Mutating a minibinder against a DUF5615 domain-containing protein

The target was a DUF5615 domain-containing protein from Terriglobia, with this sequence: MRARLLADADLRYGIVRGLRRREPTVDFQPSQRLIADGVEDPDVLALAAGLERVLVSHDFRTMPGHFYRFLEFRQSPGVILIPQMMPIGQAVEELQMAWACKEAEEFRNQITYLPL

The starting design was a 67-residue minibinder: MRIEDFNPEQFAIAGKAAEKLKRALKEAGLSGEDISEEELTFALKLAVRSQEYFDKYLKILLKEKAQ

The predicted pose of the binder on its target:
């Protein structure tokens, strides 16, 4: 079963669009309707878990700490972290590899750091 | 990286990956007609980058095509 994805509020939209173009069957939910501005990392993690989606984010600074605290009490579909500075083309290619080469279960309860 | 940018060693890896893909398709009762040009291109690029990722992708791809 392929992972279903949720874009964090700060994820550059070119990444979402780029992956959808390369992989037309990907279930990649963009953030804007579901994540209000200023939503804290624990609330975003709870939302992603409730939707059964792997969270895709640029937040290397605070997301890992919040994620491991979340796991103390709740299961997570996982998190994929993409550096903010990574060029869009590279980010799409790396995300495509992660999504295409891993089943959804392989993301569960862990952070997948890009580049792979 | 695009396939046209492959050096001779990378082309050799891609060639072996193509052979492995063709055999795996046949063993699953499938053929090259069951995969897209985009899927083939992606698989060959994976093989050049990592045999491990290629093997993982091949397994998932064949499982999905056989459904």
């Amino acid at each position: 079963m392929r992972a279903r994805l949720l874009a964090d509020a700060d994820l550059r939209y070119g990444i979402v669009r780029g992956l959808r173009r390369r992989e037309p069957t990907v279930d990649f939910q963009p953030s804007q309707r579901l994540i209000a501005d200023g939503v804290e990392d624990p609330d975003v993690l709870a939302l992603a878990a409730g939707l059964e989606r792997v969270l895709v984010s640029h937040d290397f600074r605070t997301m890992p700490g919040h994620f491991y605290r979340f796991l103390e009490f709740r299961q997570s579909p996982g998190v994929i972290l993409i550096p903010q500075m990574m060029p869009i083309g590279q980010a799409v290619e790396e995300l495509q590899m992660a999504w295409a080469c891993k089943e959804a279960e392989e993301f569960r309860n862990q952070i997948t750091y890009l580049p792979l | 990286m695009r396939i046209e940018d492959f050096n001779p060693e990378q082309f050799a890896i891609a060639g072996k990956a193509a052979e492995k893909l063709k055999r795996a398709l046949k063993e699953a009762g499938l053929s090259g007609e069951d995969i897209s040009e985009e899927e083939l291109t992606f698989a060959l690029k994976l093989a050049v980058r990592s045999q491990e990722y290629f093997d993982k992708y091949l397994k998932i791809l064949l499982k999905e095509k056989a459904q």

No experiment stands behind what follows; every structure and binding effect was computed.

The site centered on a target helix bearing Gln96, Met97, Ala100 and Cys101, a mostly nonpolar patch with a charged rim. Binder helix 2 laid Phe42 and Leu46 against this patch, and helix 3 added Tyr53, Tyr57 and Ile60. Around the rim, binder Arg49, Lys56, Lys63 and Glu64 formed salt bridges with target Glu94, Glu106, Glu103 and Arg2, respectively. In each round a script mutated the current lead, the best binder found up to that point.

Round 1. The thing to know about Phe42Ser with Arg49Phe is that the pair greatly weakened the predicted interaction. Binder Phe42 had covered target Gln96, Met97 and Ala100, while Arg49 had paired with target Glu94. The variant could not be placed reliably, so its contacts were unknown. Serine offers little nonpolar surface and phenylalanine no charge, and either loss could have mattered. The starting design stayed the lead.

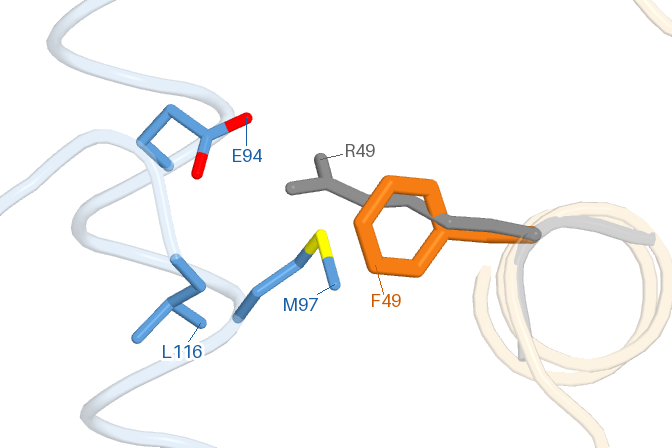
Arg49Phe near target Glu94, Met97 and Leu116, with the variant laid onto the earlier pose, the old side chain gray, the new one orange and target residues blue. These views use one predicted model apiece and draw its polar contacts as dashes; the text counts only contacts that most of the models share.

Round 2. With the current lead as the baseline, Phe42Ile and Gln51Lys raised predicted affinity. The smaller Ile42 touched only target Gln96, and position 51 stayed out of lasting contact before and after. Elsewhere, binder Glu38 gained a hydrogen bond to target Gln96, and the backbone of binder Met1 gained one to target Glu93. These may have outweighed lost packing on target Met97 and Cys101 and the approach of binder Lys45 to the positive target Arg22. Both mutations were carried forward.

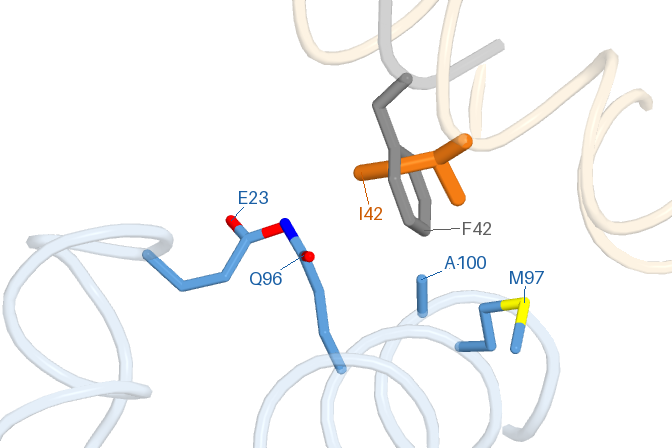
Phe42Ile beside target Gln96, Met97 and Ala100.

Round 3. The binder with Glu38Asp and Tyr57Phe was predicted to underperform the current lead. Aspartate, one carbon shorter than glutamate, lost the hydrogen bond to target Gln96, and binder Arg49 lost one to the backbone of target Leu116. Phe57 rested against target Ala100 and Cys101 as tyrosine had. The shortened acid was the more visible suspect, though the missing hydroxyl could not be excluded.

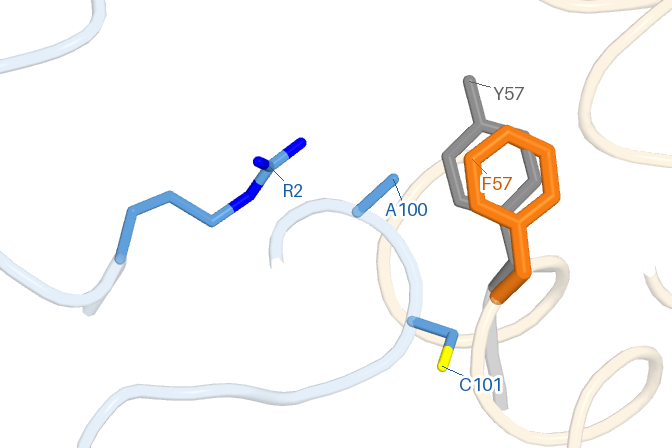
Tyr57Phe with target Arg2, Ala100 and Cys101.

Round 4. Introduced into the same lead, Glu38Asp and Tyr57Gln were a major setback for predicted binding. Asp38 again failed to reach target Gln96, while Gln57 still met target Ala100 and Cys101. This variant differed from the previous one only at position 57, so the steeper fall suggested that an aromatic ring suits that nonpolar surface better than a polar amide does.

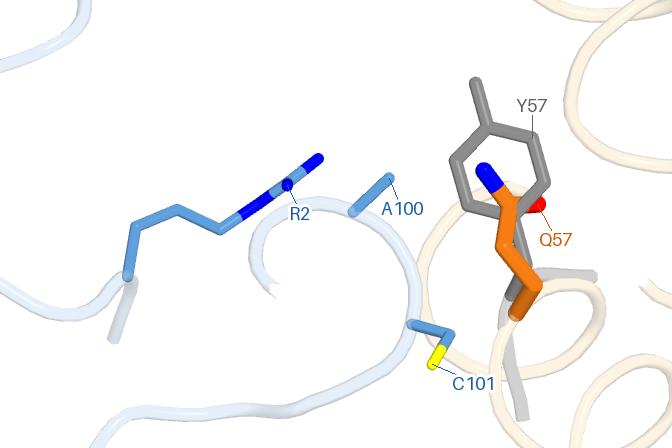
Tyr57Gln with target Arg2, Ala100 and Cys101.

Round 5. The mutant carrying Ile42Phe and Lys63Glu was expected to bind less avidly than the current lead. Phe42 regained target Met97 and Ala100, but the hydrogen bonds from binder Met1 and Glu38 disappeared. At position 63, a salt bridge with target Glu103 gave way to one acid facing another. That repulsion was a plausible cost, although it could not be separated from the change at 42.

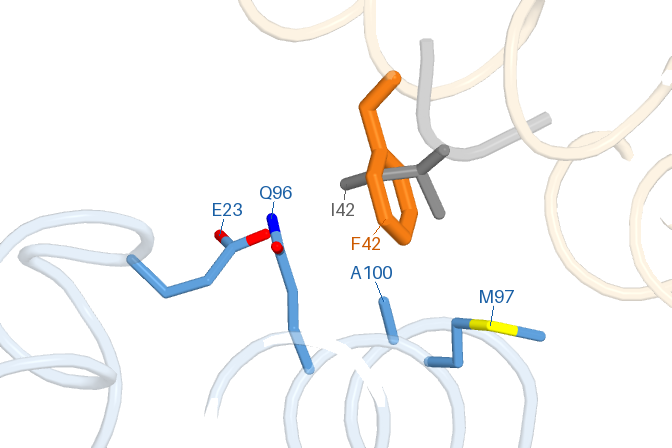
Ile42Phe beside target Gln96, Met97 and Ala100.

Round 6. The thing to know about Leu46Phe with Ile60Lys is that they sharply weakened the modelled interaction. Binder Leu46 had sat against target Met97 and Cys101, and Ile60 against target Cys101, Lys102 and Glu103. No trustworthy arrangement emerged for the variant. Crowding by the ring at 46, or a new positive charge near target Arg2 and Lys102, might have been responsible.

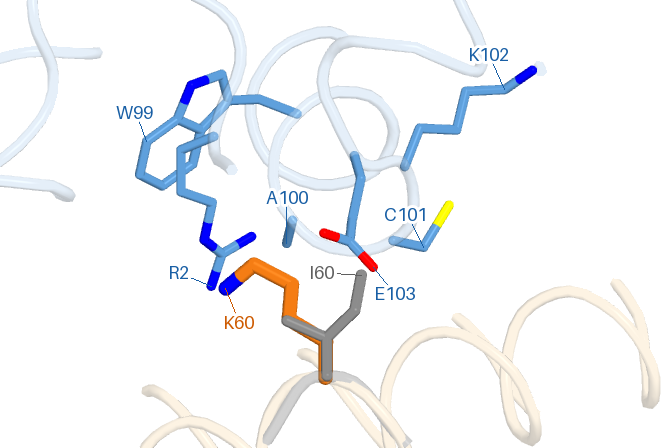
Ile60Lys near target Arg2, Cys101, Lys102 and Glu103, with the variant laid onto the earlier pose.

Round 7. Measured against the current lead, Tyr57Asp and Glu64Arg lowered predicted affinity by a wide margin. Asp57 kept target Cys101 but lost Ala100, replacing a broad ring with a small charged group on nonpolar surface. Binder Glu64 had formed a salt bridge with target Arg2, whereas Arg64 brought a positive charge up to it. Both changes looked unfavorable in this setting.

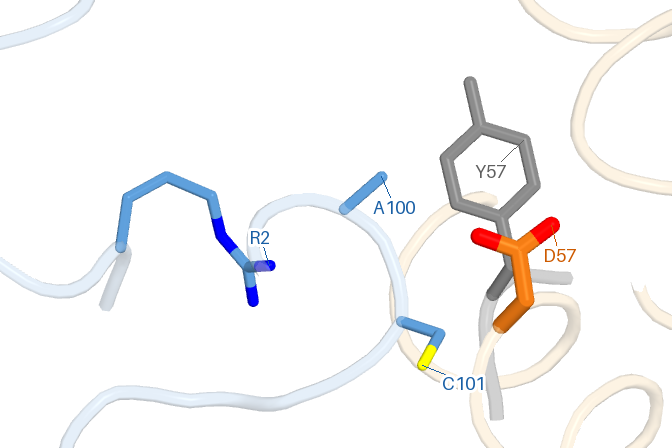
Tyr57Asp with target Arg2, Ala100 and Cys101.

Round 8. The binder with Ile60Tyr and Glu64Arg was predicted to outbind the current lead. Where Ile60 had touched target Cys101, Lys102 and Glu103, Tyr60 lay against target Arg2, Glu23, Trp99 and Ala100 and hydrogen-bonded to Glu23. Arg64 now paired with that same glutamate, and binder Glu38 gained a salt bridge to target Arg22, although the Met1 hydrogen bond was lost. Tyrosine seems well suited here, offering a ring for packing and a hydroxyl for the acid. The arginine that had faced a like charge in round 7 thus found a partner in different company. Both mutations entered the lead.

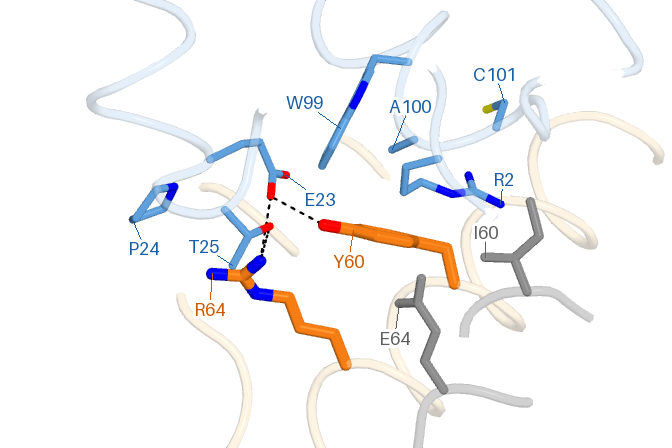
Ile60Tyr and Glu64Arg among target Arg2, Glu23, Trp99 and Ala100.

Round 9. Introduced into this new lead, Glu38Lys and Lys45Asn were a setback for computed binding. Binder Glu38 had engaged target Arg22 and Gln96, but lysine merely set a positive charge beside the arginine. Asn45 gave up the salt bridge from Lys45 to target Glu93 and only grazed Met97. The returning Met1 hydrogen bond apparently did not make up for the lost charge pairing.

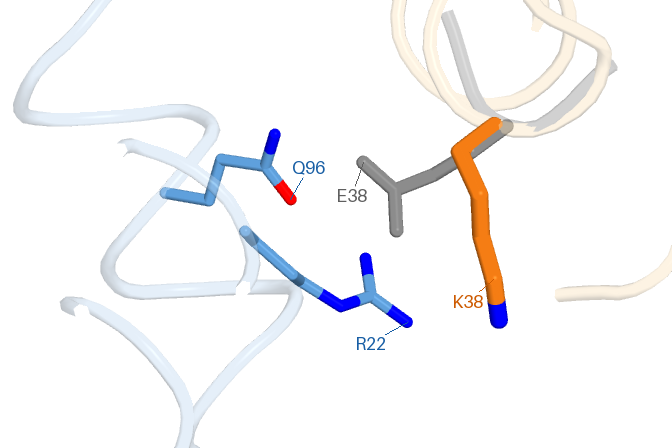
Glu38Lys near target Arg22 and Gln96.

Round 10. The Thr41Ile and Tyr53Glu mutant was expected to bind far less avidly than the current lead. Binder Thr41 had only brushed target Glu93, so little was lost when isoleucine made no lasting contact. Tyr53 had leaned on target Leu116, whereas Glu53 scarcely reached Leu116 or Cys101. Exchanging a ring for a charge beside these nonpolar residues was the likelier cause.

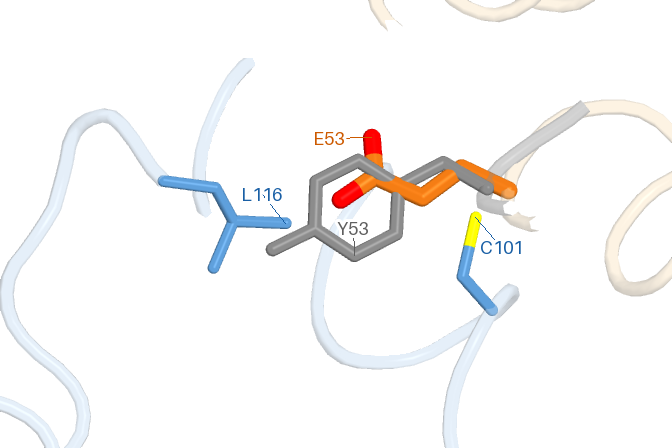
Tyr53Glu with target Cys101 and Leu116.

Round 11. The thing to know about Tyr53Ile with Tyr60Leu is that they weakened the predicted interaction. Ile53 lost target Leu116 and made only glancing contact with Cys101. Leu60 left the Glu23 and Trp99 region of the target for Cys101, Lys102 and Glu103, where isoleucine had once sat. The whole binder shifted, and its Glu38 lost target Arg22 and came near the acidic Glu23. Nonpolar character alone did not seem enough to replace both tyrosines.

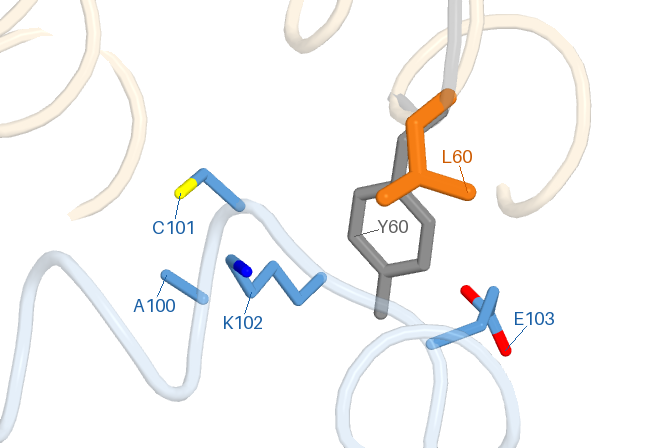
Tyr60Leu near target Ala100, Cys101, Lys102 and Glu103, with the old binder laid onto the new pose.

Round 12. With the current lead as the baseline, Leu46Met and Tyr60His lowered predicted affinity steeply. Met46 retained target Met97 and Cys101. His60 kept the hydrogen bond to target Glu23 and the packing with Trp99 and Ala100, losing only Arg2, while binder Lys45 stopped lying against target Glu93. These modest differences did not explain so large a drop.

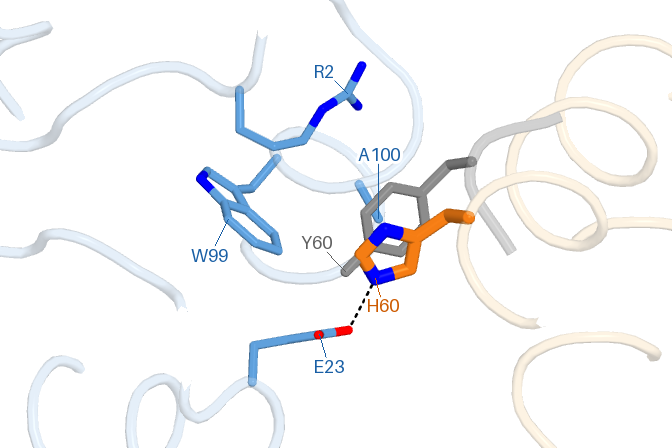
Tyr60His among target Arg2, Glu23, Trp99 and Ala100.

Round 13. The binder with Arg49Glu and Tyr60Gly was predicted to fall far short of the current lead. Its position on the target was too uncertain for contacts to be assigned. The first mutation put an acid where arginine had paired with target Glu94. The second removed the side chain that had reached target Glu23 and Trp99, and glycine also tends to loosen a helix.

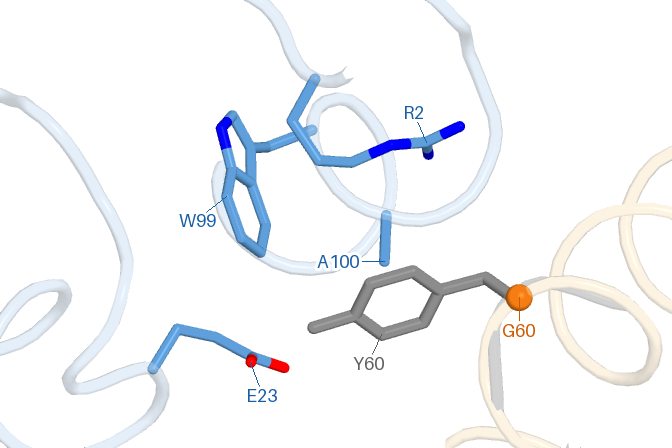
Tyr60Gly near target Arg2, Glu23, Trp99 and Ala100, with the variant laid onto the earlier pose.

Round 14. Introduced together, Ile42Phe and Tyr60Pro were a severe setback for modelled binding. Phe42 kept target Gln96 and Met97 but lacked the contact that isoleucine had with Glu93. Pro60 held none of the tyrosine's contacts, and the salt bridges from binder Glu38 and Arg64 to target Arg22 and Glu23 vanished. Proline, which also disrupts helical hydrogen bonding, was the more probable culprit.

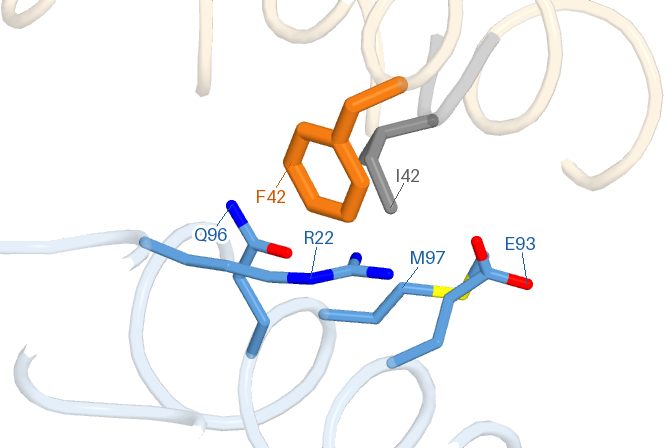
Ile42Phe with target Arg22, Glu93, Gln96 and Met97.

Round 15. The Ile42Phe and Leu46Ile mutant was expected to bind more avidly than the current lead. Phe42 touched target Glu93, Gln96 and Met97, as isoleucine had, while Ile46 kept Met97 and let go of Cys101. Binder Tyr53 gained target Met97, and Lys45 lost its packing with target Glu93. The ring and the branched side chain may have fitted better together around the methionine, but neither was tested alone. Both were kept, so a mutation present in the weaker predicted binders of rounds 5 and 14 now joined the lead.

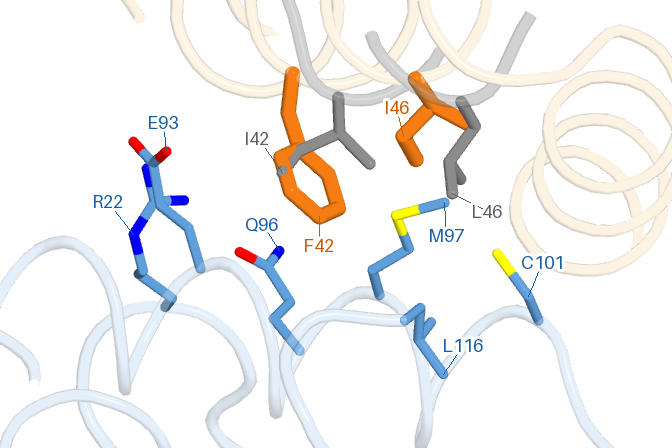
Ile42Phe and Leu46Ile with target Glu93, Gln96, Met97 and Cys101.

Round 16. The thing to know about Arg49Met with Tyr60Ile is that the pair drastically weakened the computed interaction. No dependable binding geometry was found. Methionine might have preserved the packing of Arg49 against target Met97, but could not form its salt bridge with Glu94. Isoleucine likewise had no hydroxyl to offer target Glu23. The share owed to each remained unknown.

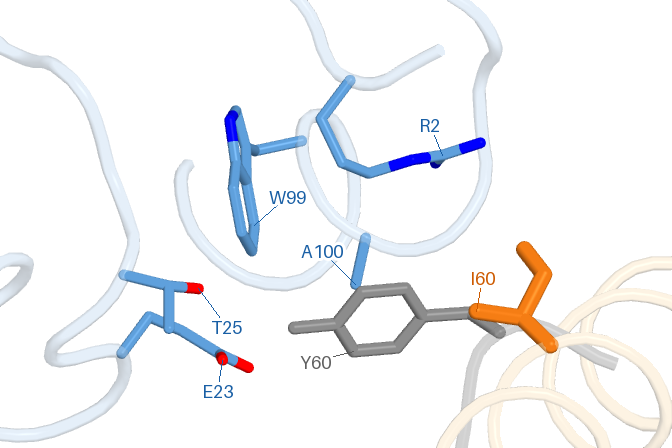
Tyr60Ile near target Arg2, Glu23, Trp99 and Ala100.

Round 17. Relative to the current lead, Tyr57Leu and Arg64Asp lowered predicted affinity greatly. Tyr57 had rested on target Ala100, whereas leucine only skimmed Ala100 and Cys101. Binder Arg64 no longer held a persistent contact in this lead, and Asp64 made none either. Binder Phe42 and Tyr60 also lost packing with target Glu93 and Glu23, respectively. The result fitted a preference for a ring at 57, though an acid near target Glu23 might also have hurt.

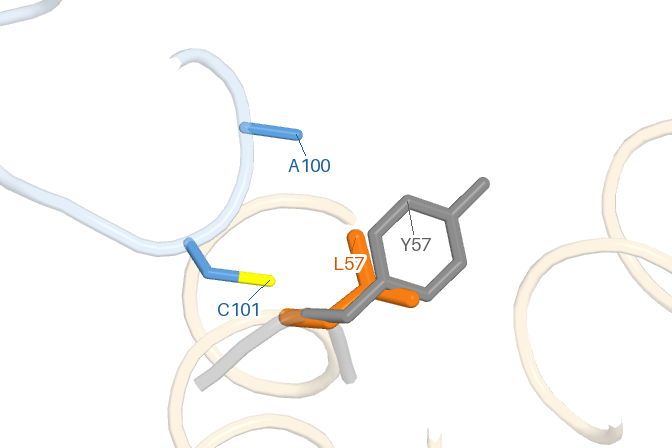
Tyr57Leu with target Ala100 and Cys101.

Round 18. The binder with Lys45Phe and Ile46Trp was predicted to underperform the current lead by a large margin. Phe45 surrendered the salt bridge to target Glu93 and found no replacement. Trp46 spread beyond target Met97 to Glu94 and Leu116, and binder Tyr57 picked up Met97. However, binder Arg49 came away from Met97, and Lys56 lost its salt bridge to target Glu106. The bulky indole may have gained surface at its neighbors' expense.

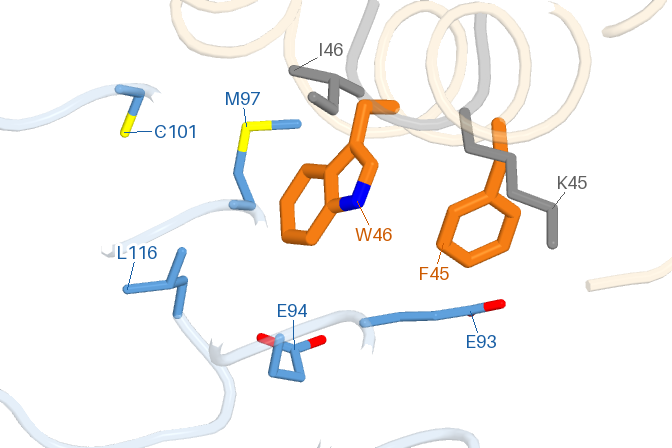
Ile46Trp and Lys45Phe with target Glu93, Glu94, Met97 and Leu116.

Round 19. Introduced into the current lead, Lys51Gln and Tyr60Ile were a large setback for predicted binding. Neither residue at position 51 engaged the target consistently. Ile60 touched target Arg2 and Cys101 but lost Glu23, Trp99 and Ala100. Binder Ile46 gained target Cys101, while Glu38 lost the salt bridge it had by then with target Arg21, and Phe42 lost Glu93. Removal of the tyrosine was the likeliest explanation, although an indirect effect of position 51 was possible.

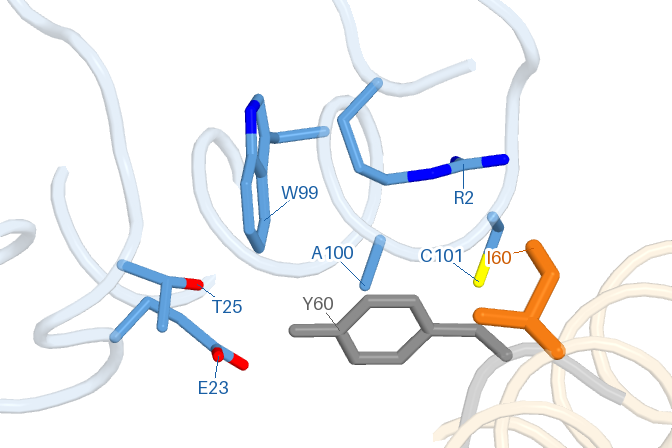
Tyr60Ile among target Arg2, Glu23, Trp99, Ala100 and Cys101.

The best design overall was the lead from round 15, with this sequence: MRIEDFNPEQFAIAGKAAEKLKRALKEAGLSGEDISEEELTFALKIAVRSKEYFDKYLKYLLKRKAQ

It differed from the start by Leu46Ile, Gln51Lys, Ile60Tyr and Glu64Arg, position 42 having returned to phenylalanine. Its predicted binding was far better than that of the starting design, and its interface was modelled with confidence.

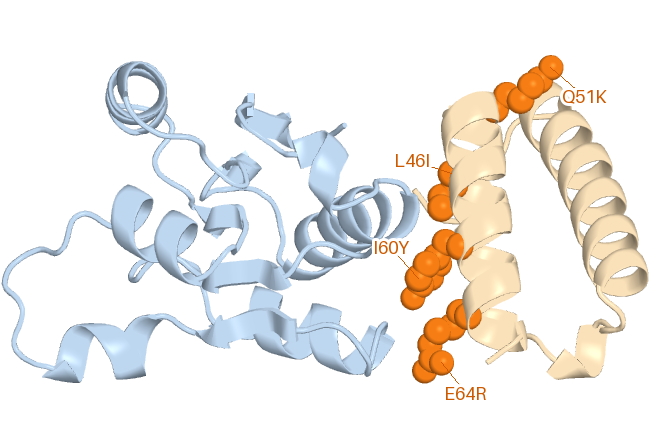
The final complex, with the target pale blue, the binder pale orange and the side chains that differ from the start as orange spheres.

For this target, the predictions favored a nonpolar core around its Met97 and Ala100. On the binder, that meant phenylalanine or isoleucine at 42, depending on the neighbors, a medium-sized branched residue at 46, and aromatic rings at 53 and 57, both tyrosine in the best design. They also favored tyrosine at 60, lying against target Arg2, Trp99 and Ala100 and hydrogen-bonding to Glu23. Every variant that replaced it was predicted to bind worse.

At the rim, the predictions favored long side chains of complementary charge: binder Glu38 toward target Arg21 or Arg22, Lys45 toward Glu93, Arg49 toward Glu94, and Lys56 toward Glu106. Binder Lys51 and Arg64 were carried along without lasting contacts in the final model, so their value was less certain.

The predictions argued against shortening or reversing the acid at 38, removing the positive charge at 45 or 49, placing large rings at 46, putting polar or charged residues in place of the rings at 53 and 57, and using glycine or proline at 60. Because mutations always came in pairs, these preferences were inferences, firmest where several variants agreed.